Mutating a helical minibinder against a bacterial DUF4143 domain-containing protein

The target sequence: MAALGLGPDDLLADLNTFGLLFETMCVRDLRVYADSLQGNVYHYRDKNGLECDAVVHLRNGSYGLVEIKLGGDRLIEEGAQTLLRLARKIDVTKMKVPSFLMVLTGTSKYAFRREDGVLVVPVGCLKD

The starting binder, 63 residues long: DENSILAFAVLIALAIAARRGSEKELEEFYEIQMEGNKPELSEEEIKEIEALFEKLKEKLKKR

A model of the two together, with the target as the first chain:
């Protein structure tokens, strides 16, 4: 890092940039997966500013909400709470309930379901 | 019901891993997922995950 001339502010900016690159990568991976099932992935934003990183639509009309977090227990917890909040705000008179809530993360060892029902899914085979 | 969601999570994890991993890296990741989740998965779900894993390996051999 010293050979690159990076200071503390540069390192913080690099962590933010790495998080954005990780999110972009994960959205791309989700699109490839969804395409293989003749589904779609899109970013959701409504008039009230309700926003979800990725909505995975499946061919059968079901869908899931996905938050992407680089990792660590705190970020995974934050992602899970965001998904739960989003799910509570779904207008069930206009939309089905989500079939799954998922946090994609770089730090979990294996996929698991939290006690609150949110799935935590590792992004495997990262170069490190 | 809950097992179906877990199987789906494992399927997604494998599909994502295969985008970047070598065949060896994918096999190692697969073994970790199955070791952690097999006790919670039905035989039918295990077969589905195994089938996807084999398809992903075949795609990697063609790269």

The site combined a helical patch of the target, including Asp29, Val32 and Tyr33, with neighbouring strands and the loops at Lys109 to Ala111 and Val123 to Leu126. The binder's first helix lay across it, while its second helix met the loops. All structures, and the effect of every mutation, were inferred from computer predictions rather than measured. Each step was compared with the reference, the highest-ranked design up to that point, beginning with the starting binder.

Step 1. L6Q ranked far worse. In the binder's first helix, Leu6 had rested against the target's Phe112, but with glutamine the binder could not be placed reliably. A polar amide was probably a poor substitute for a hydrocarbon side chain beside that aromatic ring.

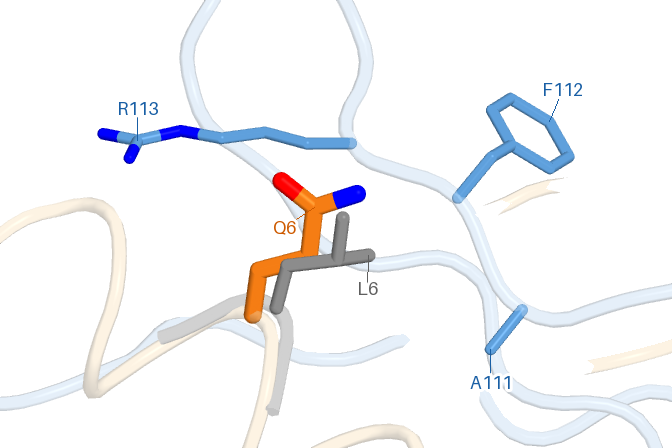
L6Q beside target Ala111, Phe112 and Arg113, with the old side chain in gray, the new one in orange and target residues in blue. The close-ups each come from a single predicted structure, whose polar contacts are dashed; the discussion ignores those that don't recur across predictions.

Step 2. G21W was predicted to bind much more weakly. Gly21, in the loop after the binder's first helix, had only grazed target Cys125, and the variant had no dependable docking position. Tryptophan may have been too bulky, or the turn may have needed backbone angles that glycine adopts most easily.

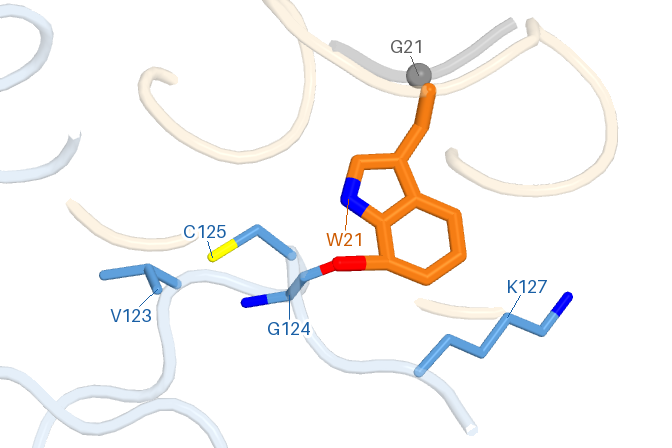
G21W near target Val123, Gly124, Cys125 and Lys127.

Step 3. For F29H, the predicted effect was strongly negative. From the binder's second helix, Phe29 had covered target Pro122 and Gly124, and with histidine the complex became uncertain. Proline and glycine offer a surface well suited to a nonpolar ring, which a smaller, more polar one presumably covered poorly.

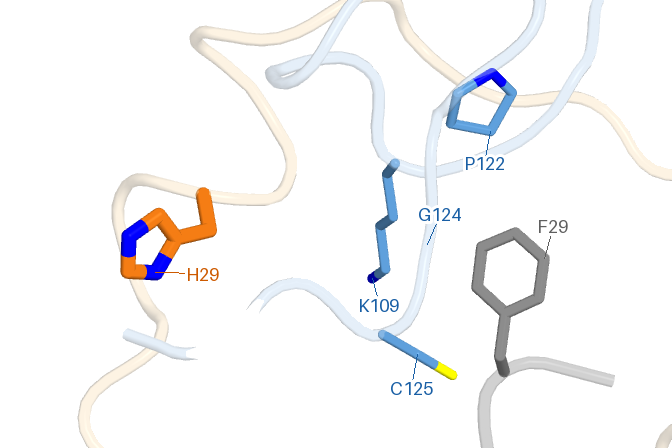
F29H, laid onto the earlier design's pose, with target Lys109, Pro122, Gly124 and Cys125.

Step 4. A13Y+E25D ranked far below the reference. The binder's Ala13 had sat against target Pro122, while Glu25, in the second helix, had just brushed Cys125. No trustworthy arrangement emerged. Crowding by tyrosine in a space fitted to a methyl group seemed likely, though the aspartate's share could not be separated.

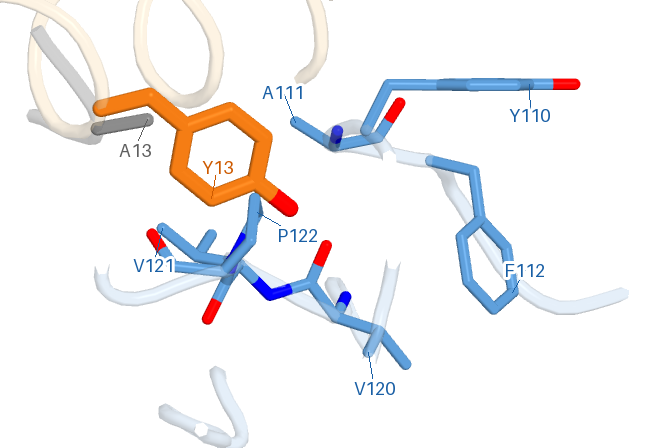
A13Y, superimposed on the earlier design's pose, among target Tyr110, Ala111, Phe112 and Pro122.

Step 5. A9I+R20M was also predicted to bind far more weakly. In the first helix, Ala9 had touched target Leu119, and Arg20 had lain along Met25 while forming a salt bridge with Asp29. The variant's placement was unresolved. Isoleucine added bulk at a close contact and methionine removed the charge, so either could have been responsible.

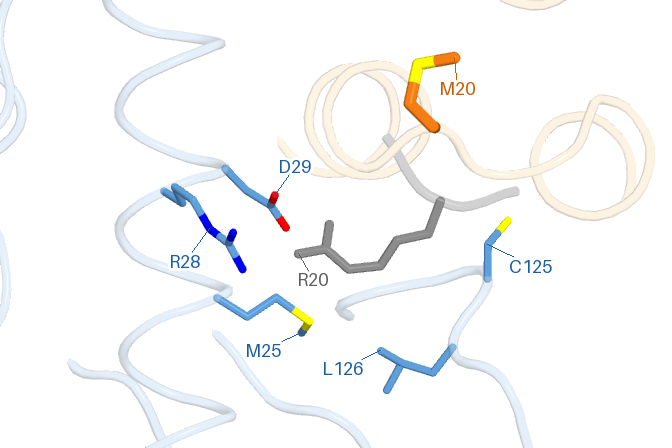
R20M, laid onto the earlier design's pose, with target Met25, Arg28 and Asp29.

Step 6. With A13V+E25D, the ranking fell steeply, and no reliable complex was predicted. Valine is much smaller than tyrosine, but it branches close to the backbone and suits helices less well than alanine. That could have disturbed the fit against target Pro122, although E25D was again present and remained a possible cause.

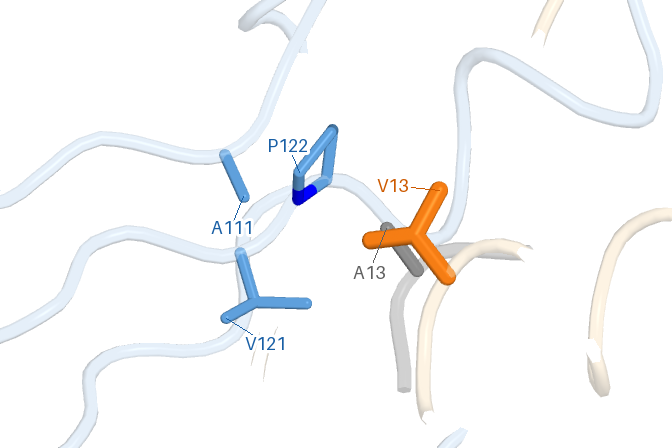
A13V facing target Ala111, Val121 and Pro122.

Step 7. F8N+E25A had a large negative predicted effect. The binder's Phe8 had nestled against two aromatic target residues, Tyr33 and Phe100, whereas Glu25 had been marginal to the interface. The variant found no convincing position. Trading a ring for a small polar amide was the likelier cause, but it was not tested alone.

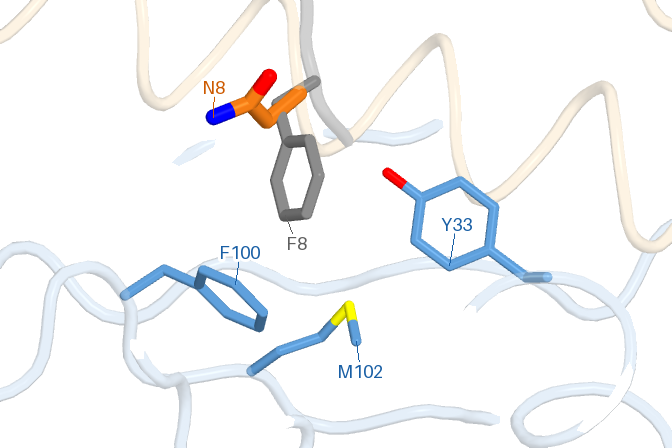
F8N next to target Tyr33, Phe100 and Met102.

Step 8. A17V ranked much worse. The binder's Ala17 had fitted against Gly124 and Cys125 in a target loop, and valine left the docking in doubt. A contact with glycine is essentially a contact with backbone, so there was probably no room for anything larger than alanine.

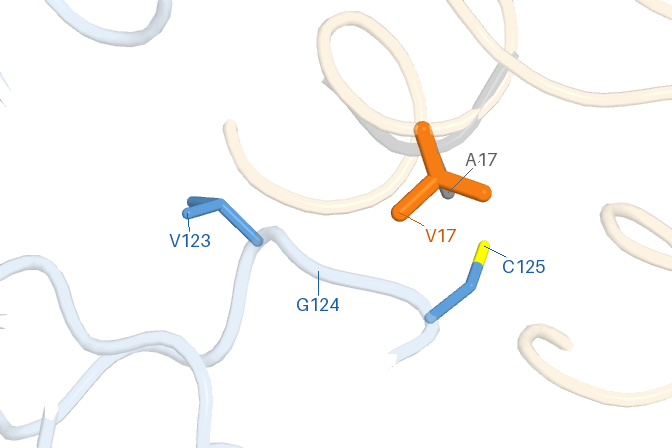
A17V against target Val123, Gly124 and Cys125.

Step 9. Predicted binding was far weaker with Q33R. From the second helix, the binder's Gln33 had hydrogen-bonded to the backbone of target Lys109 and Ala111 and leaned on Tyr110. With arginine, no clear binding mode remained. Glutamine's amide can both donate and accept hydrogen bonds, a pairing that the longer, donor-only arginine side chain probably could not reproduce.

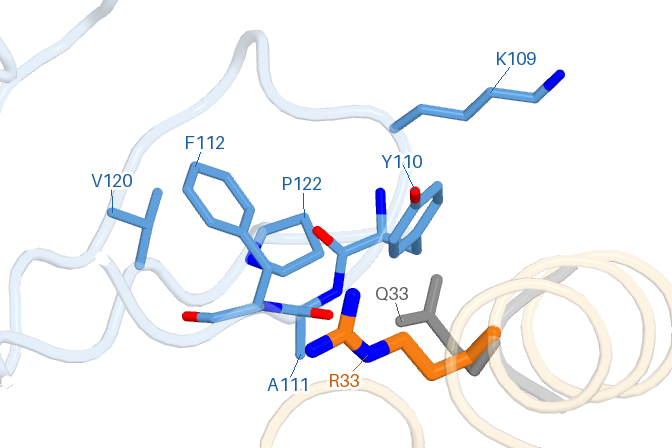
Q33R, superimposed on the earlier design's pose, alongside target Lys109, Tyr110 and Ala111.

Step 10. E2D+R19H ranked far worse. The binder's Glu2 had formed a salt bridge with target Arg113. Its Arg19 had formed another with Asp29 and touched Val32, despite the like charge of target Arg28 nearby. The variant could not be positioned with any certainty. Aspartate is shorter, and histidine both shorter and mostly neutral, so either bridge may have suffered. The starting binder was still the reference.

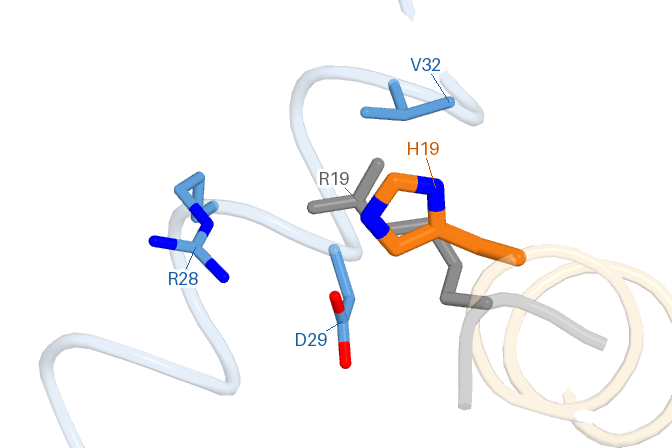
R19H near target Arg28, Asp29 and Val32.

Step 11. A15F ranked better. In the binder's first helix, Ala15 had touched only target Tyr33, whereas Phe15 reached Val32 as well. Elsewhere, Glu2 stopped lying against target Arg113. This position evidently had room to spare, and covering more of the target's helical patch plausibly explained the gain. The variant became the reference.

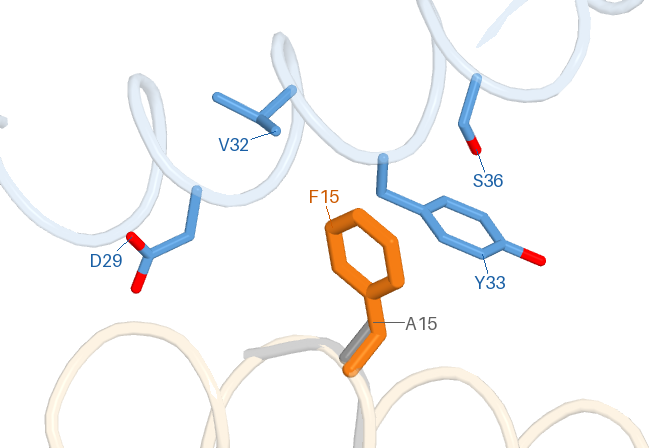
A15F with target Asp29, Val32, Tyr33 and Ser36.

Step 12. A17E was predicted to bind much more weakly than the new reference. The close fit of binder Ala17 against target Gly124 and Cys125 gave way to an undetermined complex. Both nonpolar valine and charged glutamate had now ranked far below alanine, suggesting size as the common problem, perhaps compounded here by burying a charge.

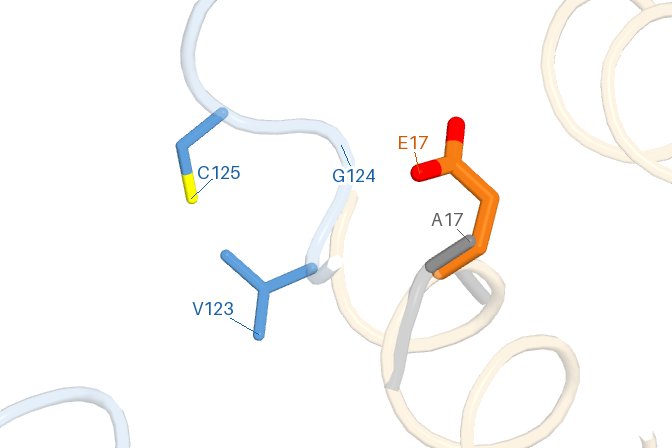
A17E beside target Val123, Gly124 and Cys125.

Step 13. The predicted effect of L6K+E25R was strongly negative. In the reference, binder Leu6 still met target Phe112, and Glu25 now formed a salt bridge with target Lys127. The variant lacked a credible docked structure. Losing leucine echoed step 1, while arginine could have turned an attraction into a repulsion; their contributions could not be told apart.

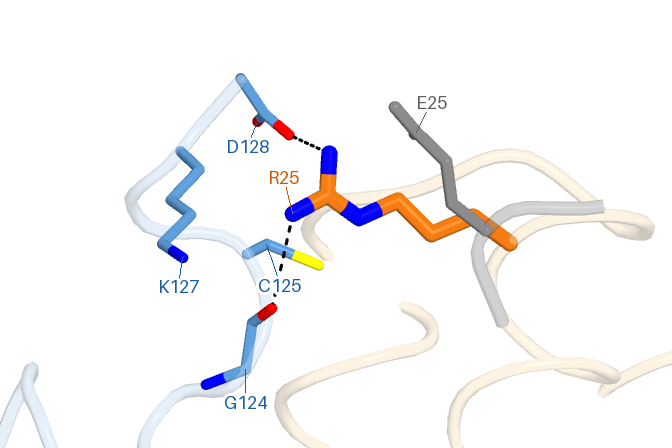
E25R near target Cys125, Lys127 and Asp128.

Step 14. F8I+N37Q ranked far worse. Binder Phe8 had engaged target Tyr33 and Phe100, and Asn37, in the second helix, had hydrogen-bonded to the backbone of Ala111. Both mutations looked conservative, yet the binder's placement became unreliable. Isoleucine lacks a flat aromatic face and glutamine carries its amide one carbon farther out, so either may have spoiled the fit.

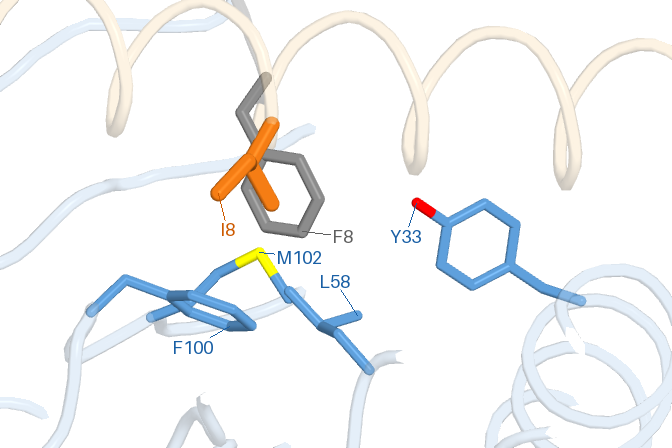
F8I among target Tyr33, Leu58, Phe100 and Met102.

Step 15. L11K+G36N was predicted to bind more tightly. Neither leucine nor lysine at binder position 11 made a lasting target contact. In the second helix, Gly36 had scarcely reached target Tyr110, whereas Asn36 settled against it, and Glu2 again lay along Arg113. The added contacts offered one explanation, but lysine might also have helped by making the binder's surface more polar. Neither mutation was isolated, and both joined A15F in the reference.

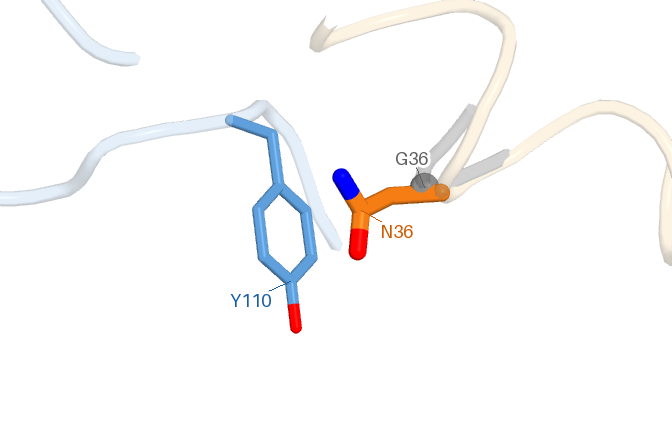
G36N next to target Tyr110.

Step 16. F15Q ranked about the same. Binder Phe15 by then touched target Val32, Tyr33 and Ser36, while Gln15 kept only Tyr33. The contacts did not explain why this loss cost so little. The result suggested that an aromatic ring was not essential here, at least alongside Lys11 and Asn36. The reference kept Phe15.

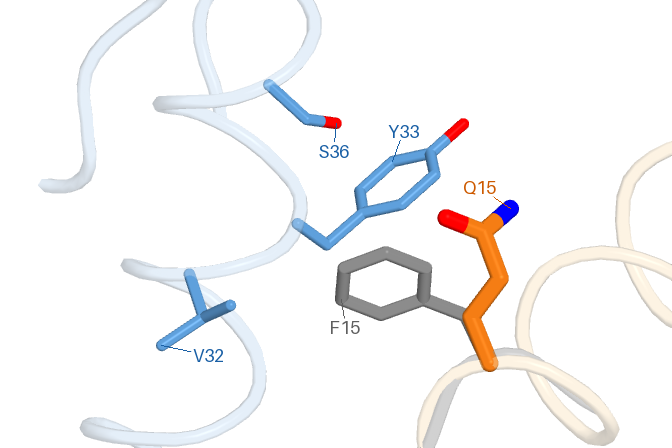
F15Q with target Val32, Tyr33 and Ser36.

Step 17. A13F+R20K ranked far below the reference. Binder Phe13 kept target Pro122 and added Tyr110, while Lys20 kept the salt bridge to Asp29 but lost Met25. The second helix gained contacts, Ile32 with target Tyr110 and Gln33 with Ala111. In the first helix, however, Ile16 lost target Leu104, Ala17 lost Gly124, and Arg19 no longer lay against Asp29. The larger residue at position 13 may have levered that helix away, though lysine could have contributed. The reference was unchanged.

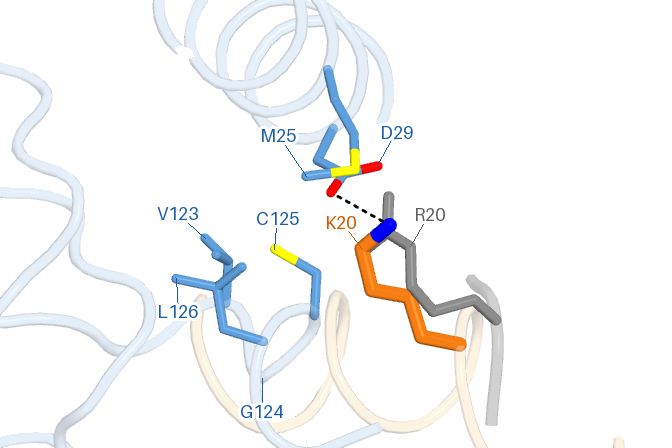
R20K near target Met25, Asp29 and the loop from Val123 to Leu126.

The best design overall came from step 15 and carried L11K+A15F+G36N. It ranked far better than the starting binder, and its interface was predicted with confidence.

Its sequence: DENSILAFAVKIALFIAARRGSEKELEEFYEIQMENNKPELSEEEIKEIEALFEKLKEKLKKR

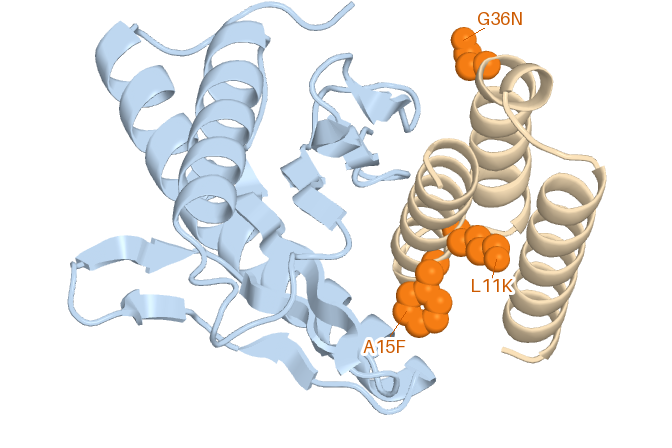
The whole final complex, with the target in pale blue, the binder in pale orange and the side chains that differ from the start as orange spheres.

What the predictions favored against this target was a closely fitted, largely nonpolar first helix. Binder Leu6 met target Phe112, and the aromatic Phe8 met Tyr33 and Phe100. Ile5, Ile12 and Ile16 completed that face but were never varied. Small residues were preferred opposite the target's Leu119 and Pro122 to Cys125: alanine at binder positions 9, 13 and 17, with glycine at 21 in the following turn. The evidence was direct for 17 and 21, and came only from paired mutations for 9 and 13.

On the second helix, the predictions favored a nonpolar ring at binder position 29, over target Pro122 and Gly124, and glutamine at 33 to pair with the backbone of Lys109 and Ala111. The backbone hydrogen bond from binder Asn37 also looked worth keeping, as did the salt bridges from Glu2 to target Arg113 and from Arg19 and Arg20 to Asp29, although none was tested alone.

Room for change appeared at binder position 15, where phenylalanine outranked alanine and glutamine later did about as well, and in the pair Lys11 and Asn36. The things to avoid, by these predictions, were extra bulk where the binder approached the target's backbone, polar replacements for Leu6 or Phe29, and changes to the length or charge of side chains already holding a polar partner.